# Designing a minibinder for a DUF4250 domain-containing protein

The binder covers a largely helical surface of its target, a DUF4250 domain-containing protein, along with neighboring loops and strands. This surface mixes aromatic and aliphatic side chains with charged ones, and the 93-residue binder meets it mainly through helices 3 and 4.

Target sequence: MNSYVPLGDPYILLSWLNMKLRDECKDLEQLCERYDLSEQTICDMVGAIGYVYEKQRNRFISKDADGE

Starting binder: GRTEEARDALRRARRALERRFGSLDEEFEEEIDELEENIDELSEDDVEDLEILAEAAERPGLSEEEYELIFEMFMGFVIRNLDEIRRRRAARQ

This is the structural model for those sequences.
């Protein structure tokens, strides 16, 4: 696999994740399978900066918004 | 509804990438200007995506590969949203 996954910075990762979920992947499971990623690892990384996966919208959203 | 936040984020992302890579291609700069003129048409999700992208572009100490990916994502964001805006305007005729 020669695709670059931006695991070095959580803000870059967040932006990349939401772009892939919008354009390529129907859900987080498919994204993780396609790019050979640990779901827990990426959720932990973006969770540290305040974001969680929202299944209904197929995107990571701010935890404040999810609490609603 | 977050027009001022979106405009600020667009300008921040543009400035950060120009600082890293030099002046952008003139044709792409015209597309950025057009998006700015129509910034109020972005959805709330698009505004949030743009804000996150601007935050990423402003981070210090990123690798060249990280900056290149941010640039690619920014270009894709601008082009995709202009296409959507143009389609919506055509549909309103």
């Amino acid at each position: 696999m020669n695709s670059y996954v931006p695991l070095g910075d959580p803000y870059i990762l967040l932006s990349w994740l939401n772009m892939k979920l919008r354009d390529e992947c129907k859900d987080l499971e498919q994204l993780c399978e396609r790019y050979d990623l640990s779901e827990q690892t990426i959720c932990d990384m973006v969770g540290a900066i305040g974001y969680v996966y929202e299944k209904q919208r197929n995107r990571f959203i701010s935890k404040d918004a999810d609490g609603e | 509804g977050r027009t001022e936040e979106a405009r600020d984020a667009l300008r921040r992302a543009r400035r950060a990438l120009e600082r890293r890579f030099g002046s952008l291609d003139e044709e792409f700069e015209e597309e950025i200007d057009e998006l700015e003129e129509n910034i109020d048409e972005l959805s709330e999700d698009d505004v949030e995506d743009l804000e996150i992208l601007a935050e990423a572009a402003e981070r210090p100490g990123l690798s060249e590969e990280e900056y290149e990916l941010i640039f690619e994502m920014f270009m894709g964001f601008v082009i995709r949203n202009l296409d959507e805006i143009r389609r919506r305007r055509a549909a309103r005729q």

All structures and outcomes here are computed predictions, untested by experiment. Each round mutates the binder, starting from the best design so far, and is judged against that design.

## Round 1

Problem: Is it true that I70V would leave binding to the target unaffected?

Solution: No, binding is predicted to rise, and V70 is kept. Both side chains pack from helix 4 against target I12. Valine is one carbon smaller and may fit that spot more comfortably.

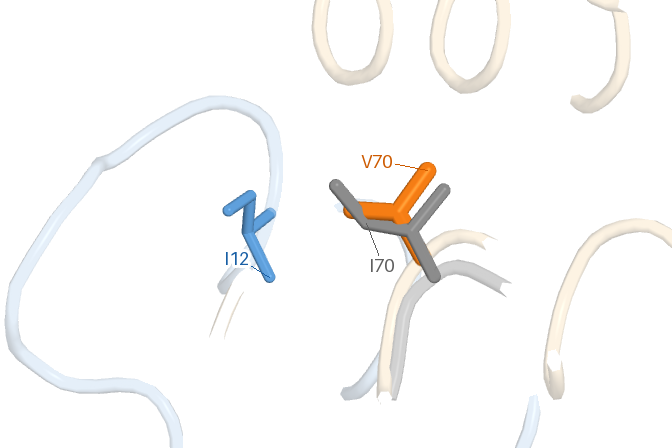
I70V beside target I12, with the old side chain gray, the new one orange and the target blue. Dashes in these pictures mark polar contacts in a single prediction; only those that persist from model to model count as bonds in the text.

## Round 2

Problem: What happens to binding in the L69V variant?

Solution: It likely goes down, so L69 stays. This helix 4 leucine touches target Y4, P6 and W16, whereas valine misses W16, suggesting it is too short. Elsewhere, binder E48 loses its hydrogen bond to target Y51 and binder E84 its salt bridge to target R22, although binder D45 gains a backbone hydrogen bond with target R59.

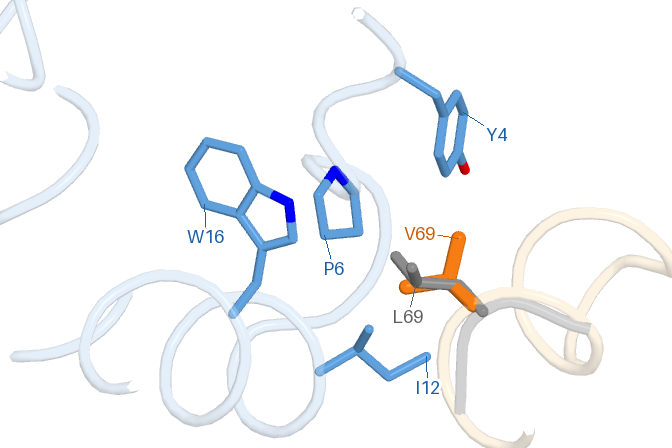
L69V with target Y4, P6, I12 and W16.

## Round 3

Problem: Would N81E help or hurt the interaction with the target?

Solution: Neither, really, in the prediction, so N81 stays. The helix 4 asparagine only grazes target R22, while glutamate forms a salt bridge with it. Binder R80 meanwhile loses its bridge to target D23, perhaps canceling the gain.

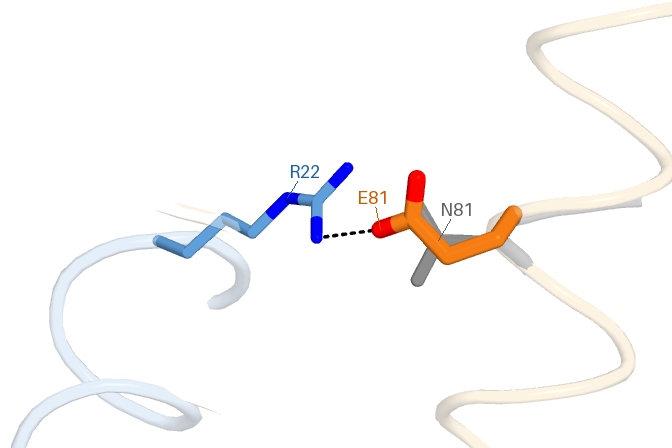
N81E with target R22.

## Round 4

Problem: Can you identify the impact of I52T+R59N+L69A+E84P on binding strength?

Solution: Predicted strength decreases sharply, and the set is discarded. Binder position 52 stops packing against target L14, S15 and Y51, and position 69 retains only target Y4. Binder positions 59 and 84 lose their salt bridges to target D9 and R22, respectively. The losses probably add up, but their shares cannot be separated.

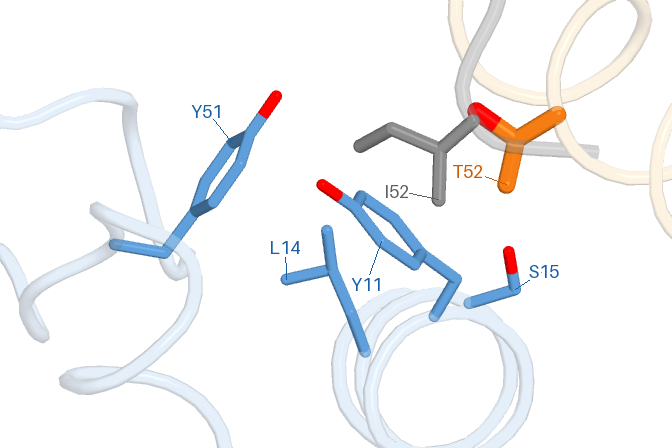
I52T with target Y11, L14, S15 and Y51.

## Round 5

Problem: Is it true that I52G alone would leave binding unaffected?

Solution: No, binding is expected to drop, so I52 stays. From helix 3, isoleucine rests against target L14, S15 and Y51, while glycine merely brushes S15. Nearby contacts with target Y11, I12 and Y51 also disappear, suggesting that the isoleucine helps seat the helix.

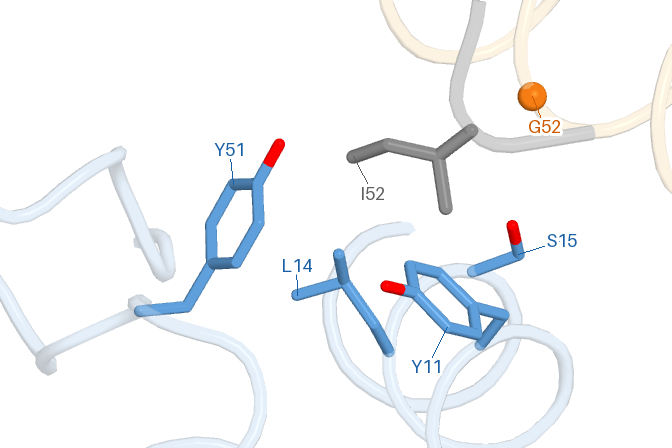
I52G with target Y11, L14, S15 and Y51.

## Round 6

Problem: What happens to binding in the D45E+L62A+E64D+V70I variant?

Solution: It likely falls, and none of these is kept. Binder position 45 loses salt bridges to target R57 and R59, and loop position 62 lets go of target D9 and I12. Binder position 64 has no lasting contact either way, while V70I undoes the earlier gain. Several causes are therefore plausible.

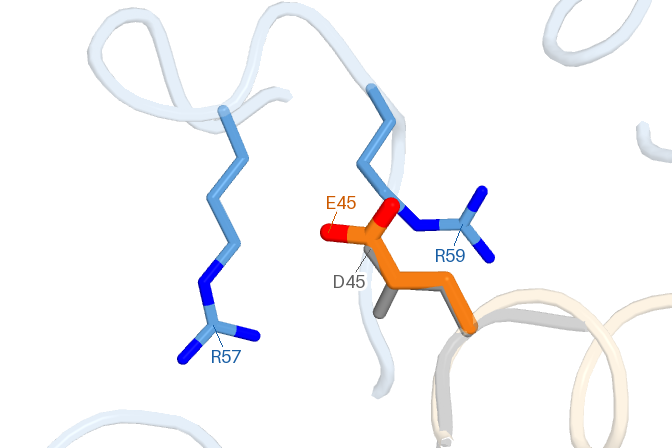
D45E with target R57 and R59.

## Round 7

Problem: Would E66Q help or hurt the interaction?

Solution: It is predicted to hurt, so E66 stays. Both side chains lie against target I12 from helix 4, though binder E48 loses its hydrogen bond to target Y51. The negative charge may matter, but the local contacts do not show why.

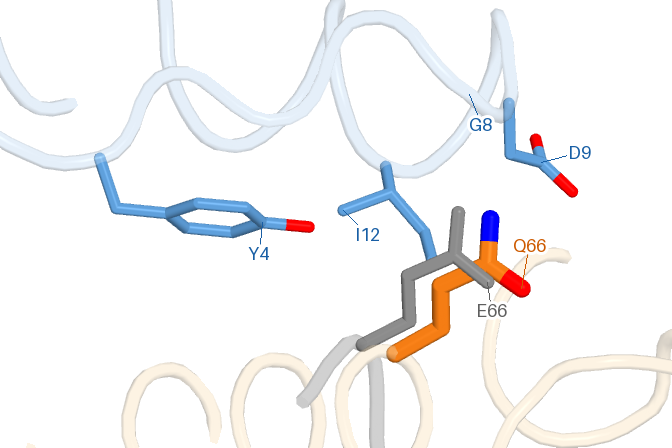
E66Q with target Y4, G8, D9 and I12.

## Round 8

Problem: What impact does S43L have on binding strength?

Solution: Computed strength increases, and L43 is carried forward. Neither residue at this loop position holds a contact with the target, and binder R80 loses its salt bridge to target D23. The contacts leave the gain unexplained.

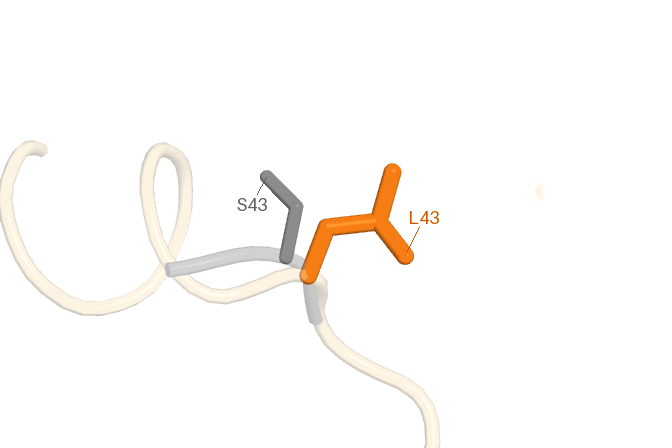
S43L, with no target residue near enough to draw.

## Round 9

Problem: Is it true that E18L+E31L+E48A+V70I would leave binding unaffected?

Solution: No, predicted binding drops, and the set is rejected. Binder positions 18 and 31 make no stable target contact. Binder E48 lightly touches target Y51, R59 and S62, of which alanine reaches only R59. Restoring isoleucine against target I12 may account for some of the decline.

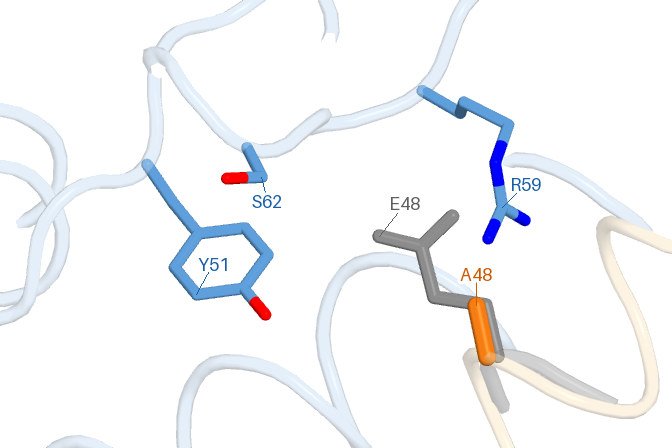
E48A with target Y51, R59 and S62.

## Round 10

Problem: What happens to binding with R20Y+F28A+E31L+E55R?

Solution: It likely goes up, and all four join the best design so far. Only binder position 55, in helix 3, consistently meets the target, lying against its Y11 before and after. Arginine can stack on aromatic rings, but the three mutations in helices 1 and 2 could equally be responsible.

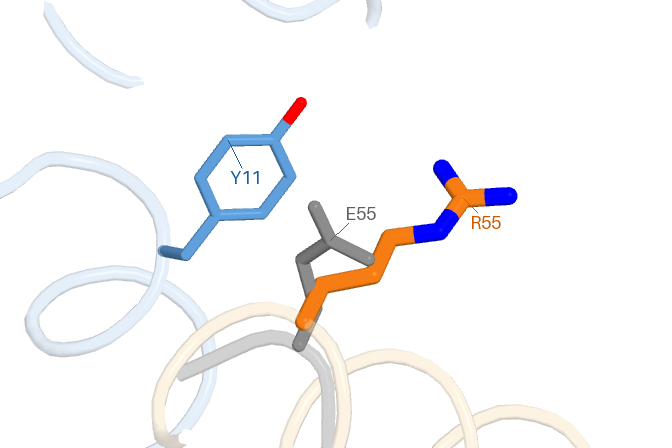
E55R with target Y11.

## Round 11

Problem: Would A56R help or hurt the interaction?

Solution: It is predicted to hurt badly, so A56 stays. This helix 3 alanine sits against target Y11 and I12. Arginine keeps both and adds a salt bridge to target D9, but binder R55 stops packing against target Y11, and binder R59 against target D9. Its bulk seems to displace its neighbors.

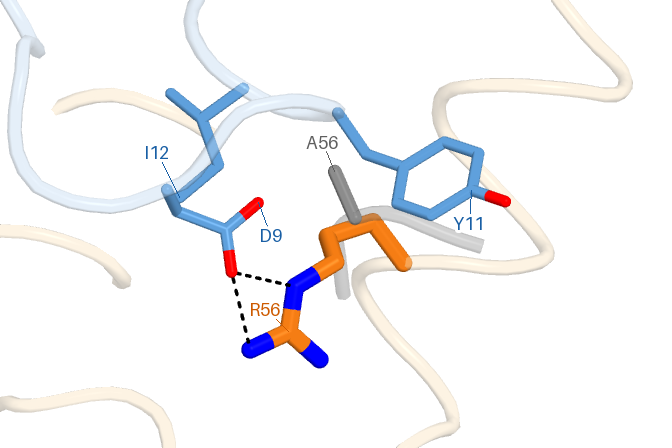
A56R with target D9, Y11 and I12.

## Round 12

Problem: Can you identify the impact of G1S+R55I on binding strength?

Solution: Modeled strength increases, and both are kept. Binder position 1 has no persistent target contact. Isoleucine takes over the packing against target Y11 and may suit the ring's nonpolar face, though it is not tested alone. Binder E48 also trades its hydrogen bond to target Y51 for a salt bridge with target R59.

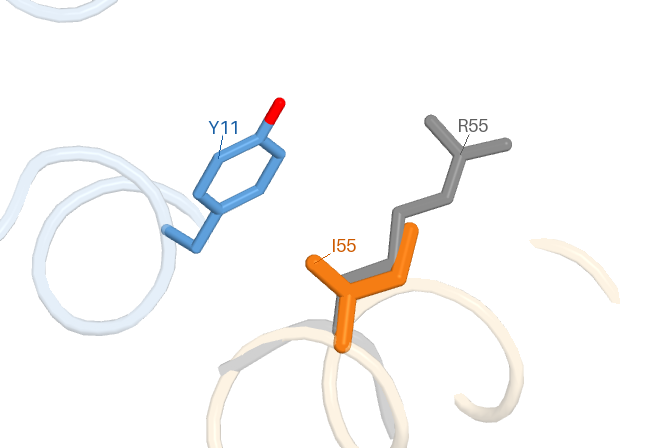
R55I with target Y11.

## Round 13

Problem: Is it true that L69K would leave binding unaffected?

Solution: Yes, predicted binding is essentially unchanged, and L69 stays. Like valine, lysine keeps target Y4 and P6 and loses W16, but it adds a hydrogen bond to the backbone of target N2. That longer reach may compensate.

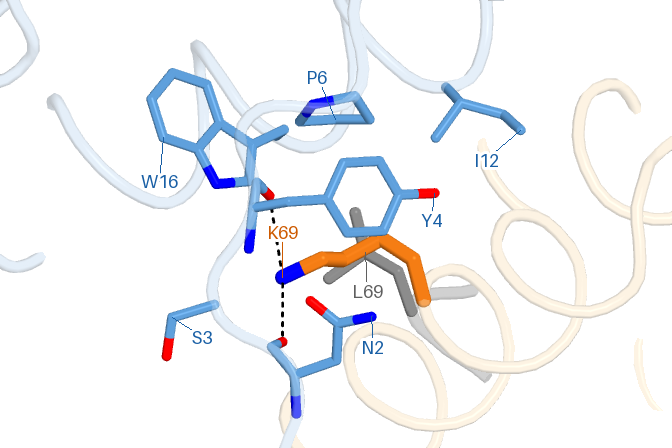
L69K with target N2, Y4, P6 and W16.

## Round 14

Problem: What happens to binding in the E65L variant?

Solution: It likely stays put, so E65 remains. This helix 4 glutamate packs against target Y4, which leucine only skims. With so little contact, a more hydrophobic side chain apparently offers no advantage.

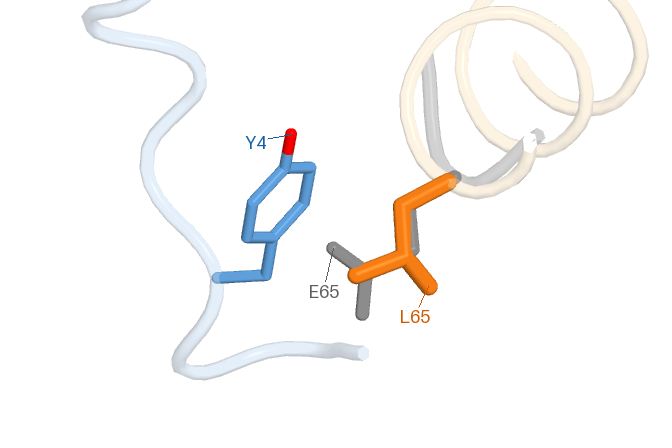
E65L with target Y4.

## Round 15

Problem: Would A56E help or hurt the interaction?

Solution: It is expected to hurt greatly, and A56 is retained. Glutamate still meets target Y11 and I12 and adds a hydrogen bond to target S15. Since both charges fare poorly here, the site probably lacks room for a long side chain or penalizes burying a charge.

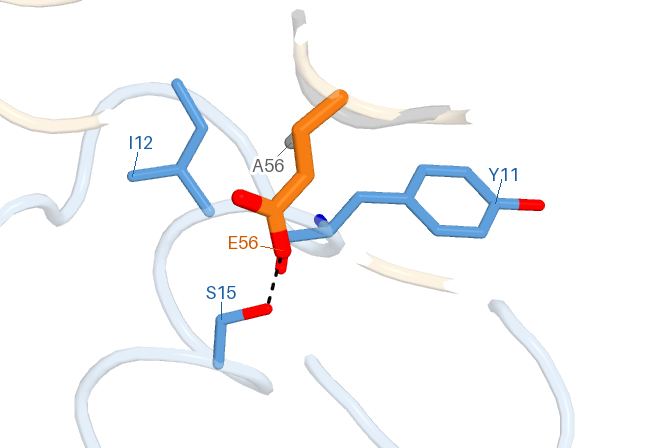
A56E with target Y11, I12 and S15.

## Round 16

Problem: What impact does L53N+A56S have on binding strength?

Solution: Predicted strength falls steeply, and the pair is dropped. Beforehand, binder L53 rests on target S15, and binder A56 on target Y11 and I12. The variant cannot be placed reliably, so its contacts are unknown. Making this face of helix 3 polar may disrupt its packing.

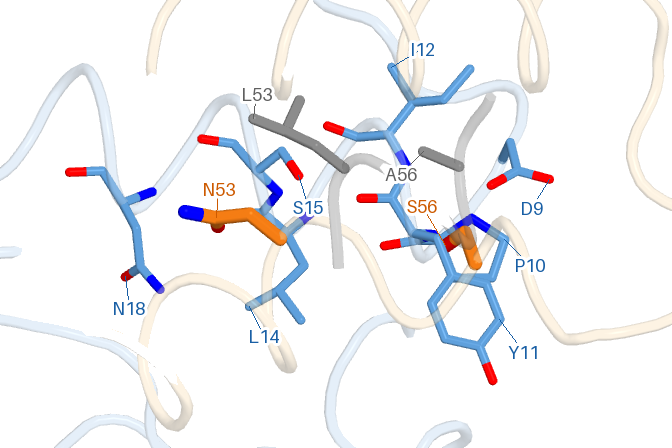
L53N+A56S laid onto the earlier design's pose, near target Y11, I12 and S15.

## Round 17

Problem: Is it true that D45I+I52R+R59M+M73I would leave binding unaffected?

Solution: No, computed binding drops severely, and the set is discarded. The binder sits differently, with positions 45, 52 and 59 losing their hold on the target. Binder M73 lies across target S15, W16 and M19, whereas isoleucine meets only target I12. Salt bridges and packing vanish together, so no single mutation can be blamed.

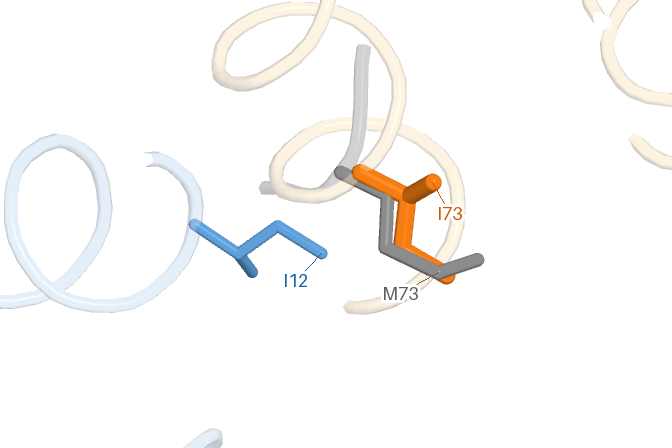
M73I with target I12, the old binder laid onto the new pose.

## Round 18

Problem: What happens to binding in the E66I+V70I variant?

Solution: It likely goes far down, so neither is kept. Binder position 66 goes from packing against target I12 to grazing it and target P6, while position 70 still meets I12. New contacts elsewhere with target Y11 and Y51 apparently cannot compensate. Earlier rounds suggest that both mutations contribute.

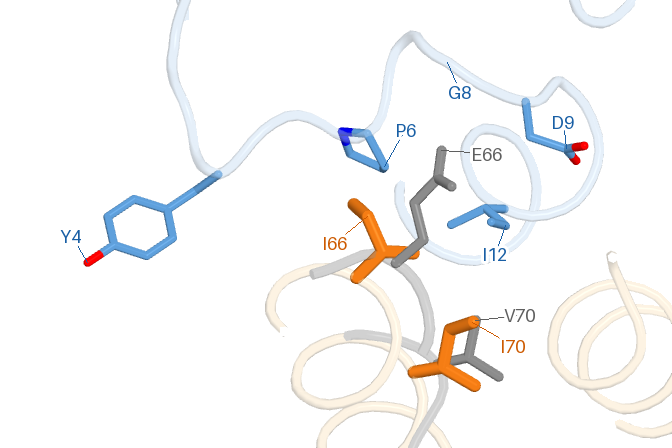
E66I+V70I with target Y4, P6, G8, D9 and I12.

## What does this target want from a binder?

The overall best design comes from round 12. It carries G1S+R20Y+F28A+E31L+S43L+E55I+I70V and is predicted to bind far better than the starting binder.

Final binder: SRTEEARDALRRARRALERYFGSLDEEAEELIDELEENIDELLEDDVEDLEILAIAAERPGLSEEEYELVFEMFMGFVIRNLDEIRRRRAARQ

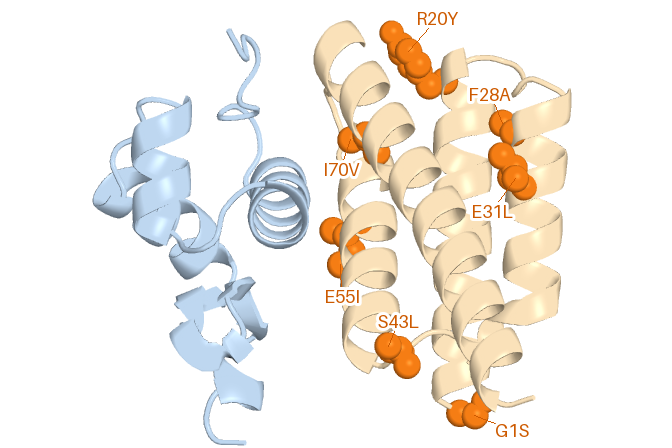
The final complex, with the target pale blue, the binder pale orange and side chains that differ from the start as orange spheres.

The predictions favor a closely fitted nonpolar face against the target's helix. Small residues suit the area around target Y11 and I12: alanine at binder position 56, and valine over isoleucine at 70. Larger hydrophobic residues surround them, with binder I52 on target L14 and Y51, and binder L69 on target Y4, P6 and W16. Binder L53, I55 and M73 complete this face, though none is tested alone.

Around it, the favored design pairs opposite charges. Binder D45, E48 and D49 face the target's R22, R57 and R59 as an acidic cluster, and binder R59 meets target D9. The predictions also prefer binder E66 and L43, for reasons the contacts do not reveal.

They argue against long charged residues at binder position 56, removing the side chain at 52, shortening 69, replacing the glutamate at 66, or making 53 and 56 polar together. An added salt bridge or hydrogen bond does not by itself improve predicted binding, so preserving the close nonpolar fit comes first.